# Shaping a nanobody against a LuxR family regulator

A protein surface that mixes charged side chains with small, nonpolar ones sets a binder two tasks. Charges need polar partners if they are to give up their water, while alanines offer so little surface that they must be covered closely to contribute much. This site on a LuxR family transcriptional regulator from Actinomycetes has both kinds of residue, and the binder is a nanobody of 125 residues.

Target sequence: MSTHPRPAGPGPAERVATLDASDLHLLRLVADGHTAAGTATRLDVSERTVRRRLRDVCDRLDVHSPIEAVVLAVRHGRI

Starting nanobody: EVQLVESGGGVVQPGGSLRLSCAASGFTFSSYAMYWYRQAAGIERELIAYITTGGFANYVDSVKGRFTISRDNSENTMYLQMNSLRAEDTGLYYCARILVVYGGGRRRPRFIRHWGQGTLVTVSS

The two are predicted to dock like this:
């Protein structure tokens, strides 16, 4: 019988499952070391849009930086 | 209104198989990752598997290799094929979707789980 408490909020697996293909593509570009400008060019959007999307991903994953988001996605096999 | 209806539970012997279904309505099914949880008596619900919008599946170690999650977006239905069932798999099985809600001012989002009523799986000789 399990005795481990469960957190009230969502865990990392639940959060990472919410990322879609465009989120994962964005994180792969970050993981490859592309700048915000280089990422914006590759995605045909503005740098402001890249920054906003990365912030939204970080907020969804409950992490503080795009690098932390990459680490989490890698740990869960998403990239 | 979001509705999730699980079905397919029943009584099987150890080593048996069951296929669970989760019929969804009231939301755009194809836009959400879907989750299976189970709850044994006296224990909190535990995540056992999920499937993303693109069909990527992930499992907890205790069910990996025995359970297969799948989805049919044209039928708004998710499935859980359960093979090689064990007594420890006994419990109430719930499907769920998670809604991500942003607060004002770009604060960290809240995750809201929507559950079905569950379907009972009993593995007993």
């Amino acid at each position: 019988m399990s005795t481990h408490p469960r957190p009230a909020g969502p865990g990392p697996a639940e959060r990472v499952a919410t990322l879609d293909a465009s989120d994962l593509h964005l994180l792969r570009l970050v993981a490859d070391g592309h700048t915000a400008a280089g990422t914006a060019t590759r995605l045909d959007v503005s740098e402001r849009t890249v920054r906003r999307r990365l912030r939204d991903v970080c907020d969804r994953l409950d992490v503080h930086s795009p690098i932390e988001a990459v680490v989490l996605a890698v740990r869960h096999g998403r990239i | 209104e979001v509705q999730l209806v699980e079905s397919g539970g029943g009584v099987v012997q150890p080593g048996g198989s069951l296929r669970l279904s989760c019929a969804a309505s009231g939301f755009t099914f194809s836009s959400y990752a879907m989750y299976w949880y189970r709850q044994a008596a006296g224990i909190e619900r535990e995540l056992i598997a999920y499937i993303t919008t693109g069909g990527f599946a992930n499992y907890v170690d205790s069910v990996k290799g025995r359970f297969t999650i799948s989805r049919d977006n044209s039928e708004n239905t998710m499935y859980l094929q359960m093979n090689s069932l064990r007594a420890e798999d006994t419990g109430l099985y719930y499907c769920a979707r998670i809604l991500v809600v942003y607060g004002g001012g770009r604060r960290r989002p809240r995750f809201i789980r929507h559950w079905g009523q569950g379907t009972l799986v009993t593995v007993s000789s």

Every structure and binding outcome here is predicted from a computer model of the interface, not measured. Residues are numbered sequentially along each chain, without an antibody numbering scheme. Each variant is made from the best design so far, called the template, and compared with it.

## The CDR3 salt bridge and the CDR2 face

Does R108Q disrupt the binder's association with the target? Yes, association is predicted to weaken. In the template, Arg108 of CDR3, the nanobody's third binding loop, forms a salt bridge with target Asp62. Glutamine can hydrogen bond but has no charge, so loss of that pairing is a likely cause. The variant cannot be placed reliably on the target, which leaves its contacts unknown. Arg108 stays.

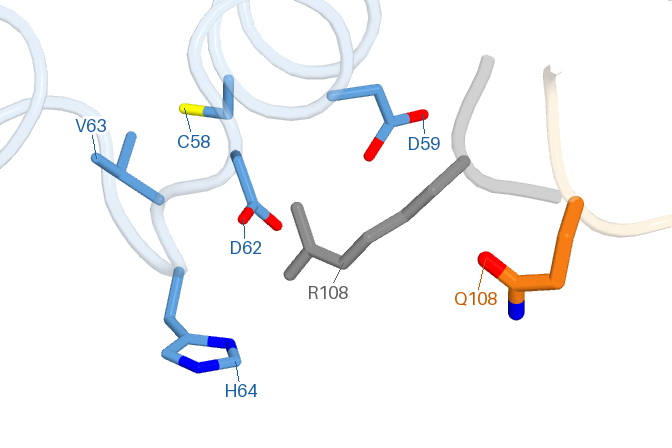
R108Q is laid onto the template's pose near target Asp59 and Asp62, with the old side chain gray, the new one orange and target residues blue. These views use one predicted model apiece and draw its polar contacts as dashes; the description keeps to bonds found in a majority of the models.

Does the Y50F variant enhance binding to the target? Yes, it enhances predicted binding. Tyr50 in CDR2 rests against target Ala13 and Ala17, one helical turn apart. Phenylalanine keeps both contacts and also reaches target Arg78 in this model. The substitution removes only a hydroxyl group, which suggests that a wholly nonpolar ring better suits the alanine methyl groups. Y50F enters the template.

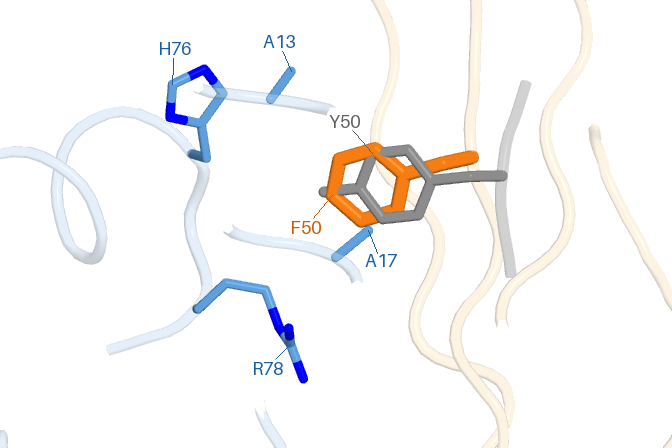
Y50F is shown with target Ala13, Ala17, His76 and Arg78.

## Close packing along CDR3

Does P109K improve binding to the target? No, it makes predicted binding far worse. The binder's Pro109 lies against target Asp59 and Arg60, and the lysine variant has no dependable bound arrangement. Proline restricts the backbone and may hold this stretch of loop in shape. Lysine would relax that restraint and bring a positive charge near target Arg60, though acidic residues are also close by. Pro109 is retained.

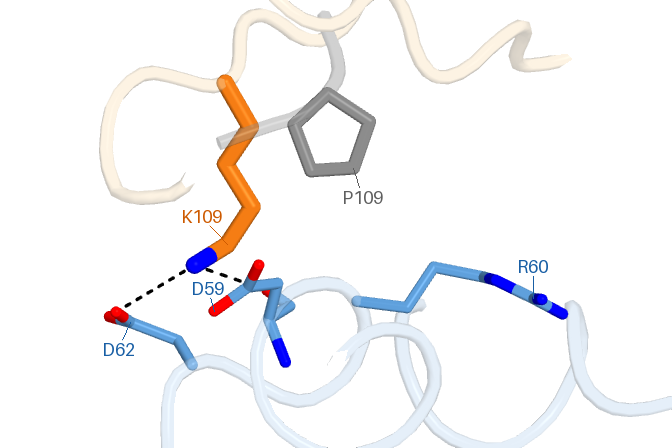
P109K is shown with target Asp59, Arg60 and Asp62.

Does I98H disrupt association with the target? Yes, modelled association is severely disrupted. The binder's Ile98 touches target Glu14, whose polar partners already include binder Tyr37 and Arg113. No trustworthy placement emerges for the histidine variant. One inference is that a flat, polar ring fits poorly where an aliphatic side chain lay along the glutamate. The template is unchanged.

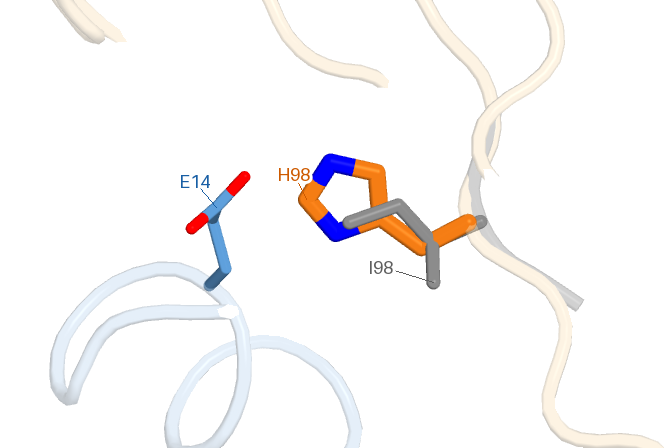
I98H is laid onto the template's pose beside target Glu14.

Does the I98L variant enhance binding? Yes, binding is predicted to strengthen. Leucine contacts target Glu14 just as isoleucine does, so the contacts alone do not explain the gain. The two have the same size and nonpolar character, but leucine branches farther from the backbone and may settle more comfortably here. I98L is carried forward with Y50F.

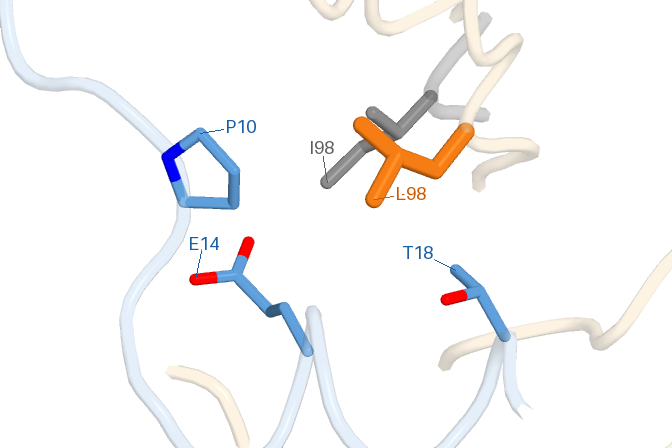
I98L is shown with target Pro10, Glu14 and Thr18.

Does V100A improve binding? No, it makes computed binding worse. The binder's Val100 sits against target Thr18, whereas alanine keeps no lasting contact with the target. With two methyl groups removed, the side chain is probably too short to span the gap. Val100 remains.

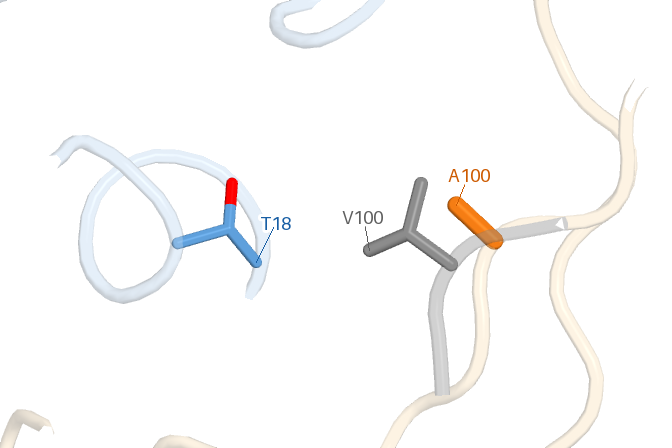
V100A is shown with target Thr18.

## CDR1 and CDR2 over the target's alanines

Does N58W disrupt association with the target? No, the prediction is that association is promoted. Asn58 in CDR2 hydrogen bonds to the backbone of target His76. Tryptophan gives up that bond and lies against target Ala13 and His76, while binder Val100 gains a contact with target Arg60. The broad indole ring plausibly buries enough surface to outweigh a hydrogen bond that water could also supply. N58W joins the template.

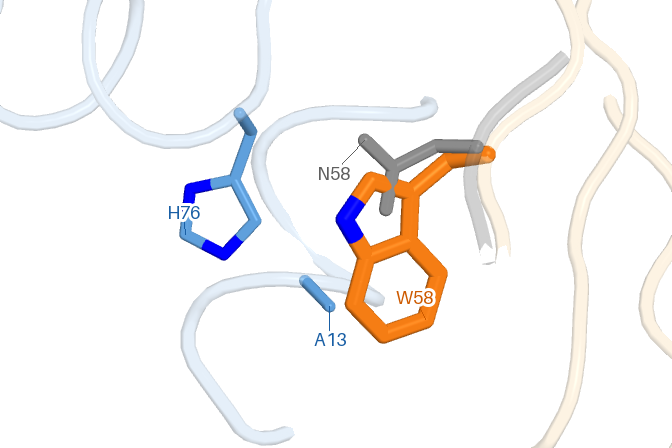
N58W is shown with target Ala13 and His76.

Does the W58S variant enhance binding? No, it reduces predicted binding. Serine loses the tryptophan's hold on target Ala13 and His76 and finds no stable replacement. Farther away, binder Val100 parts from target Arg60, and binder Arg108 from target Asp59. The result supports the idea that this position benefits from a large surface, and Trp58 is kept.

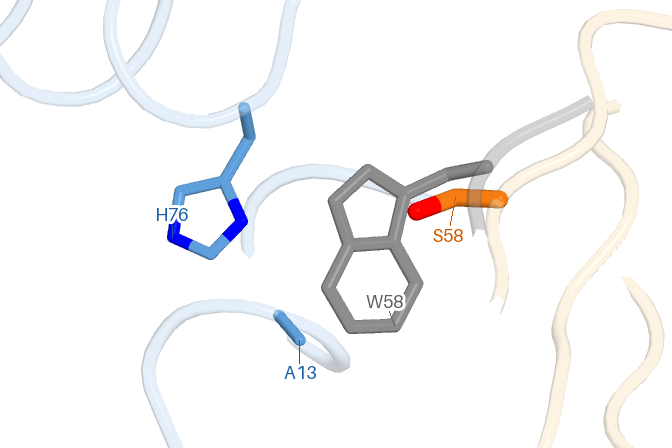
W58S is shown with target Ala13 and His76.

Does T52Y improve binding? No, binding is expected to be much worse. Thr52 in CDR2 fits against target Ala17 and Arg78. The tyrosine variant yields no convincing complex, so its contacts cannot be read. Crowding is a reasonable explanation, since a large ring must find room where a compact side chain already meets the target. Thr52 stays.

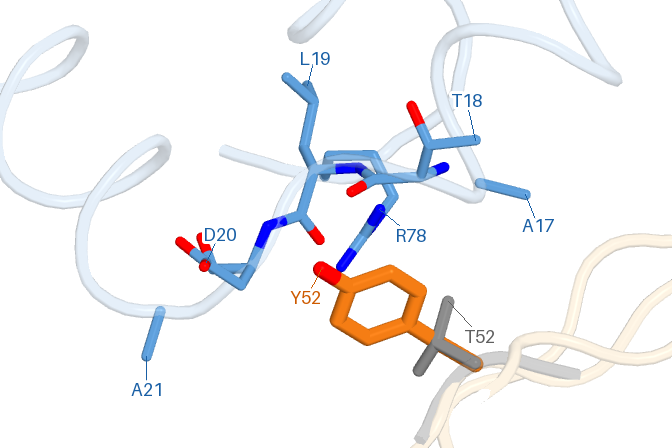
T52Y is laid onto the template's pose near target Ala17 through Ala21 and Arg78.

Does A33Y disrupt association? Yes, predicted association suffers greatly. Ala33 in CDR1 touches target Ala17, and contact between two alanines implies that the chains approach closely. With tyrosine, the binder's position on the target becomes uncertain. The ring probably holds apart surfaces that would otherwise meet, and the template keeps Ala33.

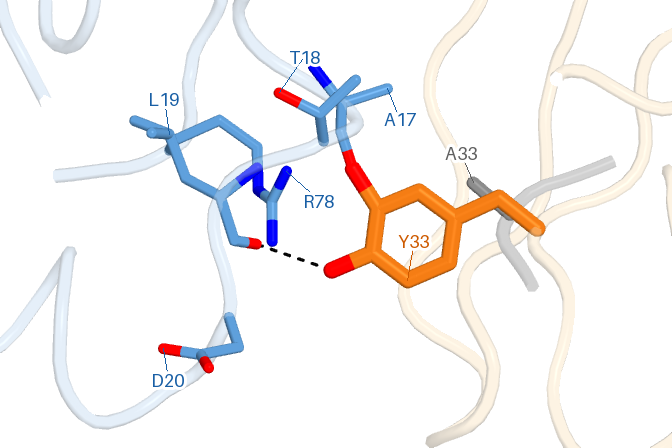
A33Y is shown with target Ala17 through Asp20 and Arg78.

Does the W58F variant enhance binding? No, it reduces modelled binding. Phenylalanine still touches target Ala13 and His76, but binder Thr52 loses contact with target Ala17, and binder Val100 with target Arg60. An aromatic ring alone appears insufficient to match tryptophan, whose larger surface may cover the same partners more fully. Trp58 remains in the template.

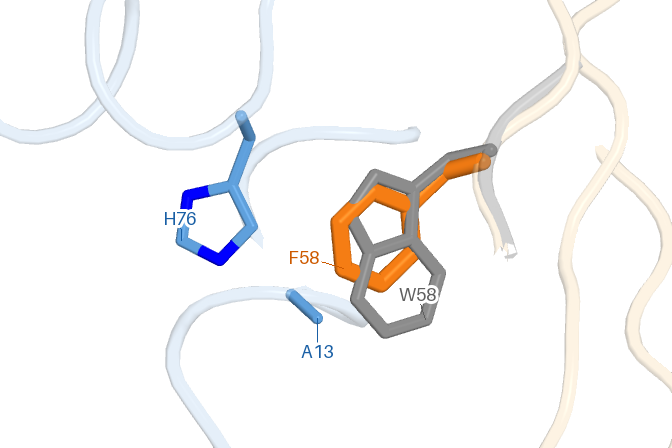
W58F is shown with target Ala13 and His76.

## Around the interface in CDR3 and CDR2

Does V100L improve binding? No, it is predicted to be roughly neutral. Leucine preserves the contacts that Val100 in CDR3 makes with target Thr18 and Arg60. Binder Arg108 gains packing against target Asp62, but target Arg60 loses its hydrogen bond from binder Tyr102 and its contact with binder Phe111. The loop seems to accommodate the larger residue by trading interactions, with no net benefit. Val100 is retained.

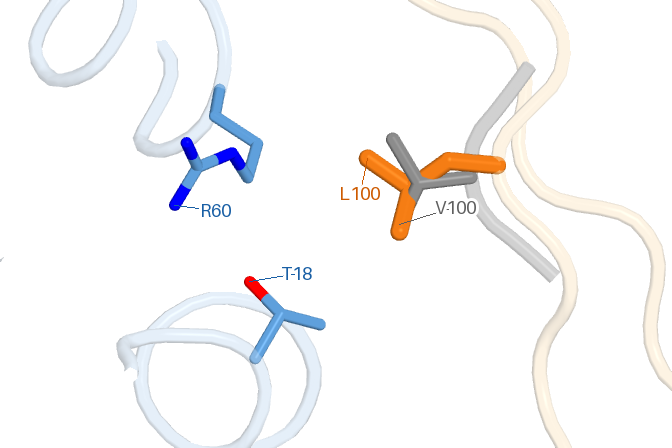
V100L is shown with target Thr18 and Arg60.

Does R106D disrupt association? No, computed association is essentially unaffected. Neither arginine nor aspartate at this CDR3 position engages the target consistently, which may be why even a charge reversal is tolerated. The contact between binder Thr52 and target Ala17 disappears without evident cost, a reason for caution in interpreting such distant shifts. The substitution is not adopted.

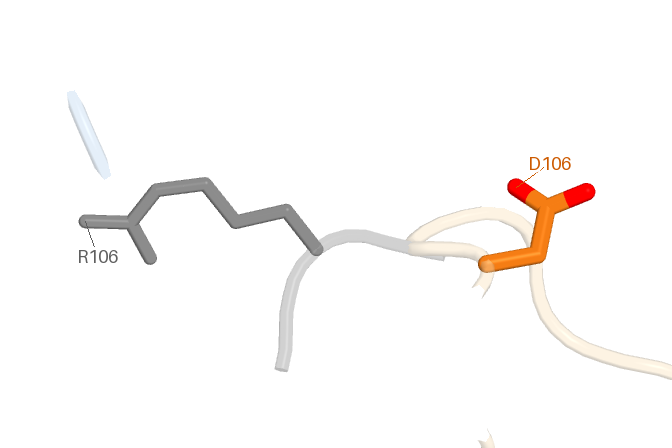
R106D is shown with the template laid onto the variant's pose and no target residue near enough to draw.

Does the F56A variant enhance binding? No, binding is predicted to fall. Phe56 in CDR2 covers target Gly77 and Arg78, while alanine has no persistent partner. Binder Thr52 and Val100 also lose their respective contacts with target Ala17 and Arg60. A flat ring can lie well against a glycine backbone and the long side chain of arginine, and a methyl group probably cannot replace that coverage. Phe56 stays.

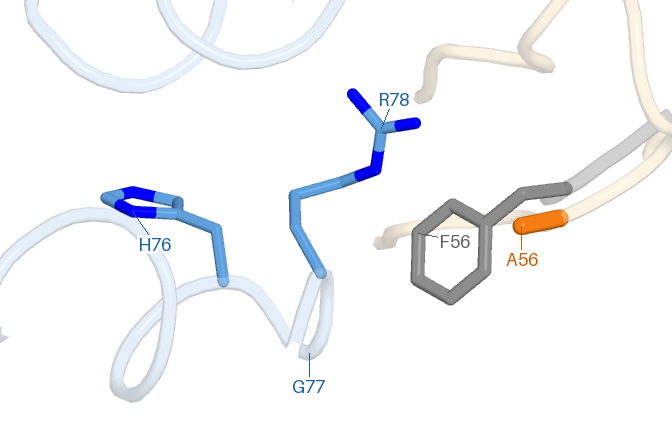
F56A is shown with target His76, Gly77 and Arg78.

Does R106N improve binding? No, predicted binding is about the same. Like the binder's Arg106, asparagine makes no sustained contact with the target. Binder Arg108 no longer rests against target Asp59, though it keeps its salt bridge to target Asp62. The template is left as it is.

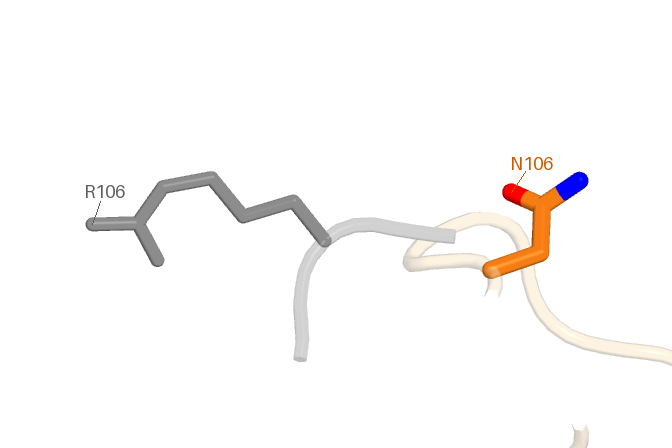
R106N is shown with the template laid onto the variant's pose and no target residue within drawing range.

Does R106Q disrupt association? No, association is expected to be largely unchanged. Glutamine, like the arginine it replaces, has no regular partner on the target. The same exchange is unfavorable in the predictions at binder position 108, which suggests that an arginine's value in this loop depends on having a partner. Arg106 is kept.

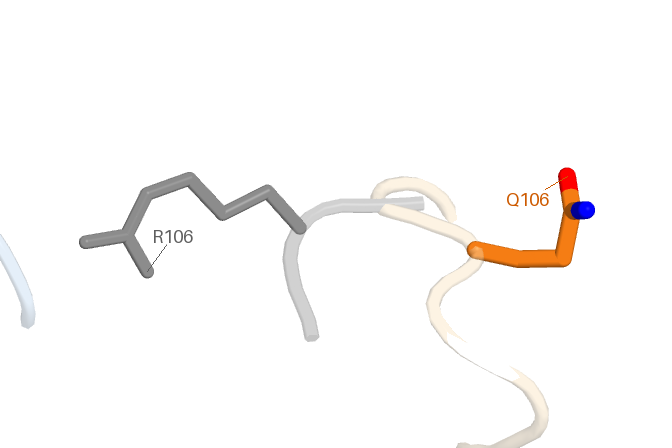
R106Q is shown with the template laid onto the variant's pose and no target residue close enough to appear.

## The whole interface

The best design overall is Y50F+I98L+N58W. Its predicted binding is far better than that of the starting nanobody, although its interface is modelled with only moderate confidence.

Final nanobody: EVQLVESGGGVVQPGGSLRLSCAASGFTFSSYAMYWYRQAAGIERELIAFITTGGFAWYVDSVKGRFTISRDNSENTMYLQMNSLRAEDTGLYYCARLLVVYGGGRRRPRFIRHWGQGTLVTVSS

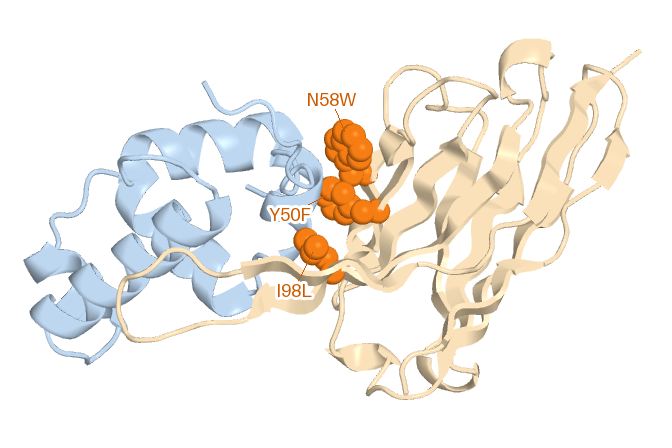
The final complex shows the target in pale blue and the binder in pale orange, with the side chains of Y50F+I98L+N58W as orange spheres.

## What this target wants from a binder

The predictions favor aromatic coverage of the target's small residues. In the final model, binder Phe50 covers target Ala13, Val16 and Ala17, Trp58 covers target Ala13 and His76, and Phe56 covers target Gly77 and Arg78. Phenylalanine is preferred to tyrosine at binder position 50, and tryptophan to asparagine, serine or phenylalanine at 58. Close to target Ala17, the models instead favor the binder's compact Ala33 and Thr52.

In CDR3, they favor leucine at 98 against target Glu14, valine or leucine at 100 against target Thr18, proline at 109 against target Asp59 and Arg60, and arginine at 108 paired with target Asp62. Binder Tyr35, Tyr37 and Arg113 make polar contacts with target Glu14, and binder Tyr102 and Phe111 engage target Arg60, but no variant tests these residues directly.

By the same predictions, the binder substitutions to avoid most are tyrosine at 33 or 52, histidine at 98 and lysine at 109. Shrinking 56, 58 or 100, or replacing the charge at 108 with glutamine, also carries a cost. Position 106 accepts each polar or charged residue tried, with no predicted gain in binding.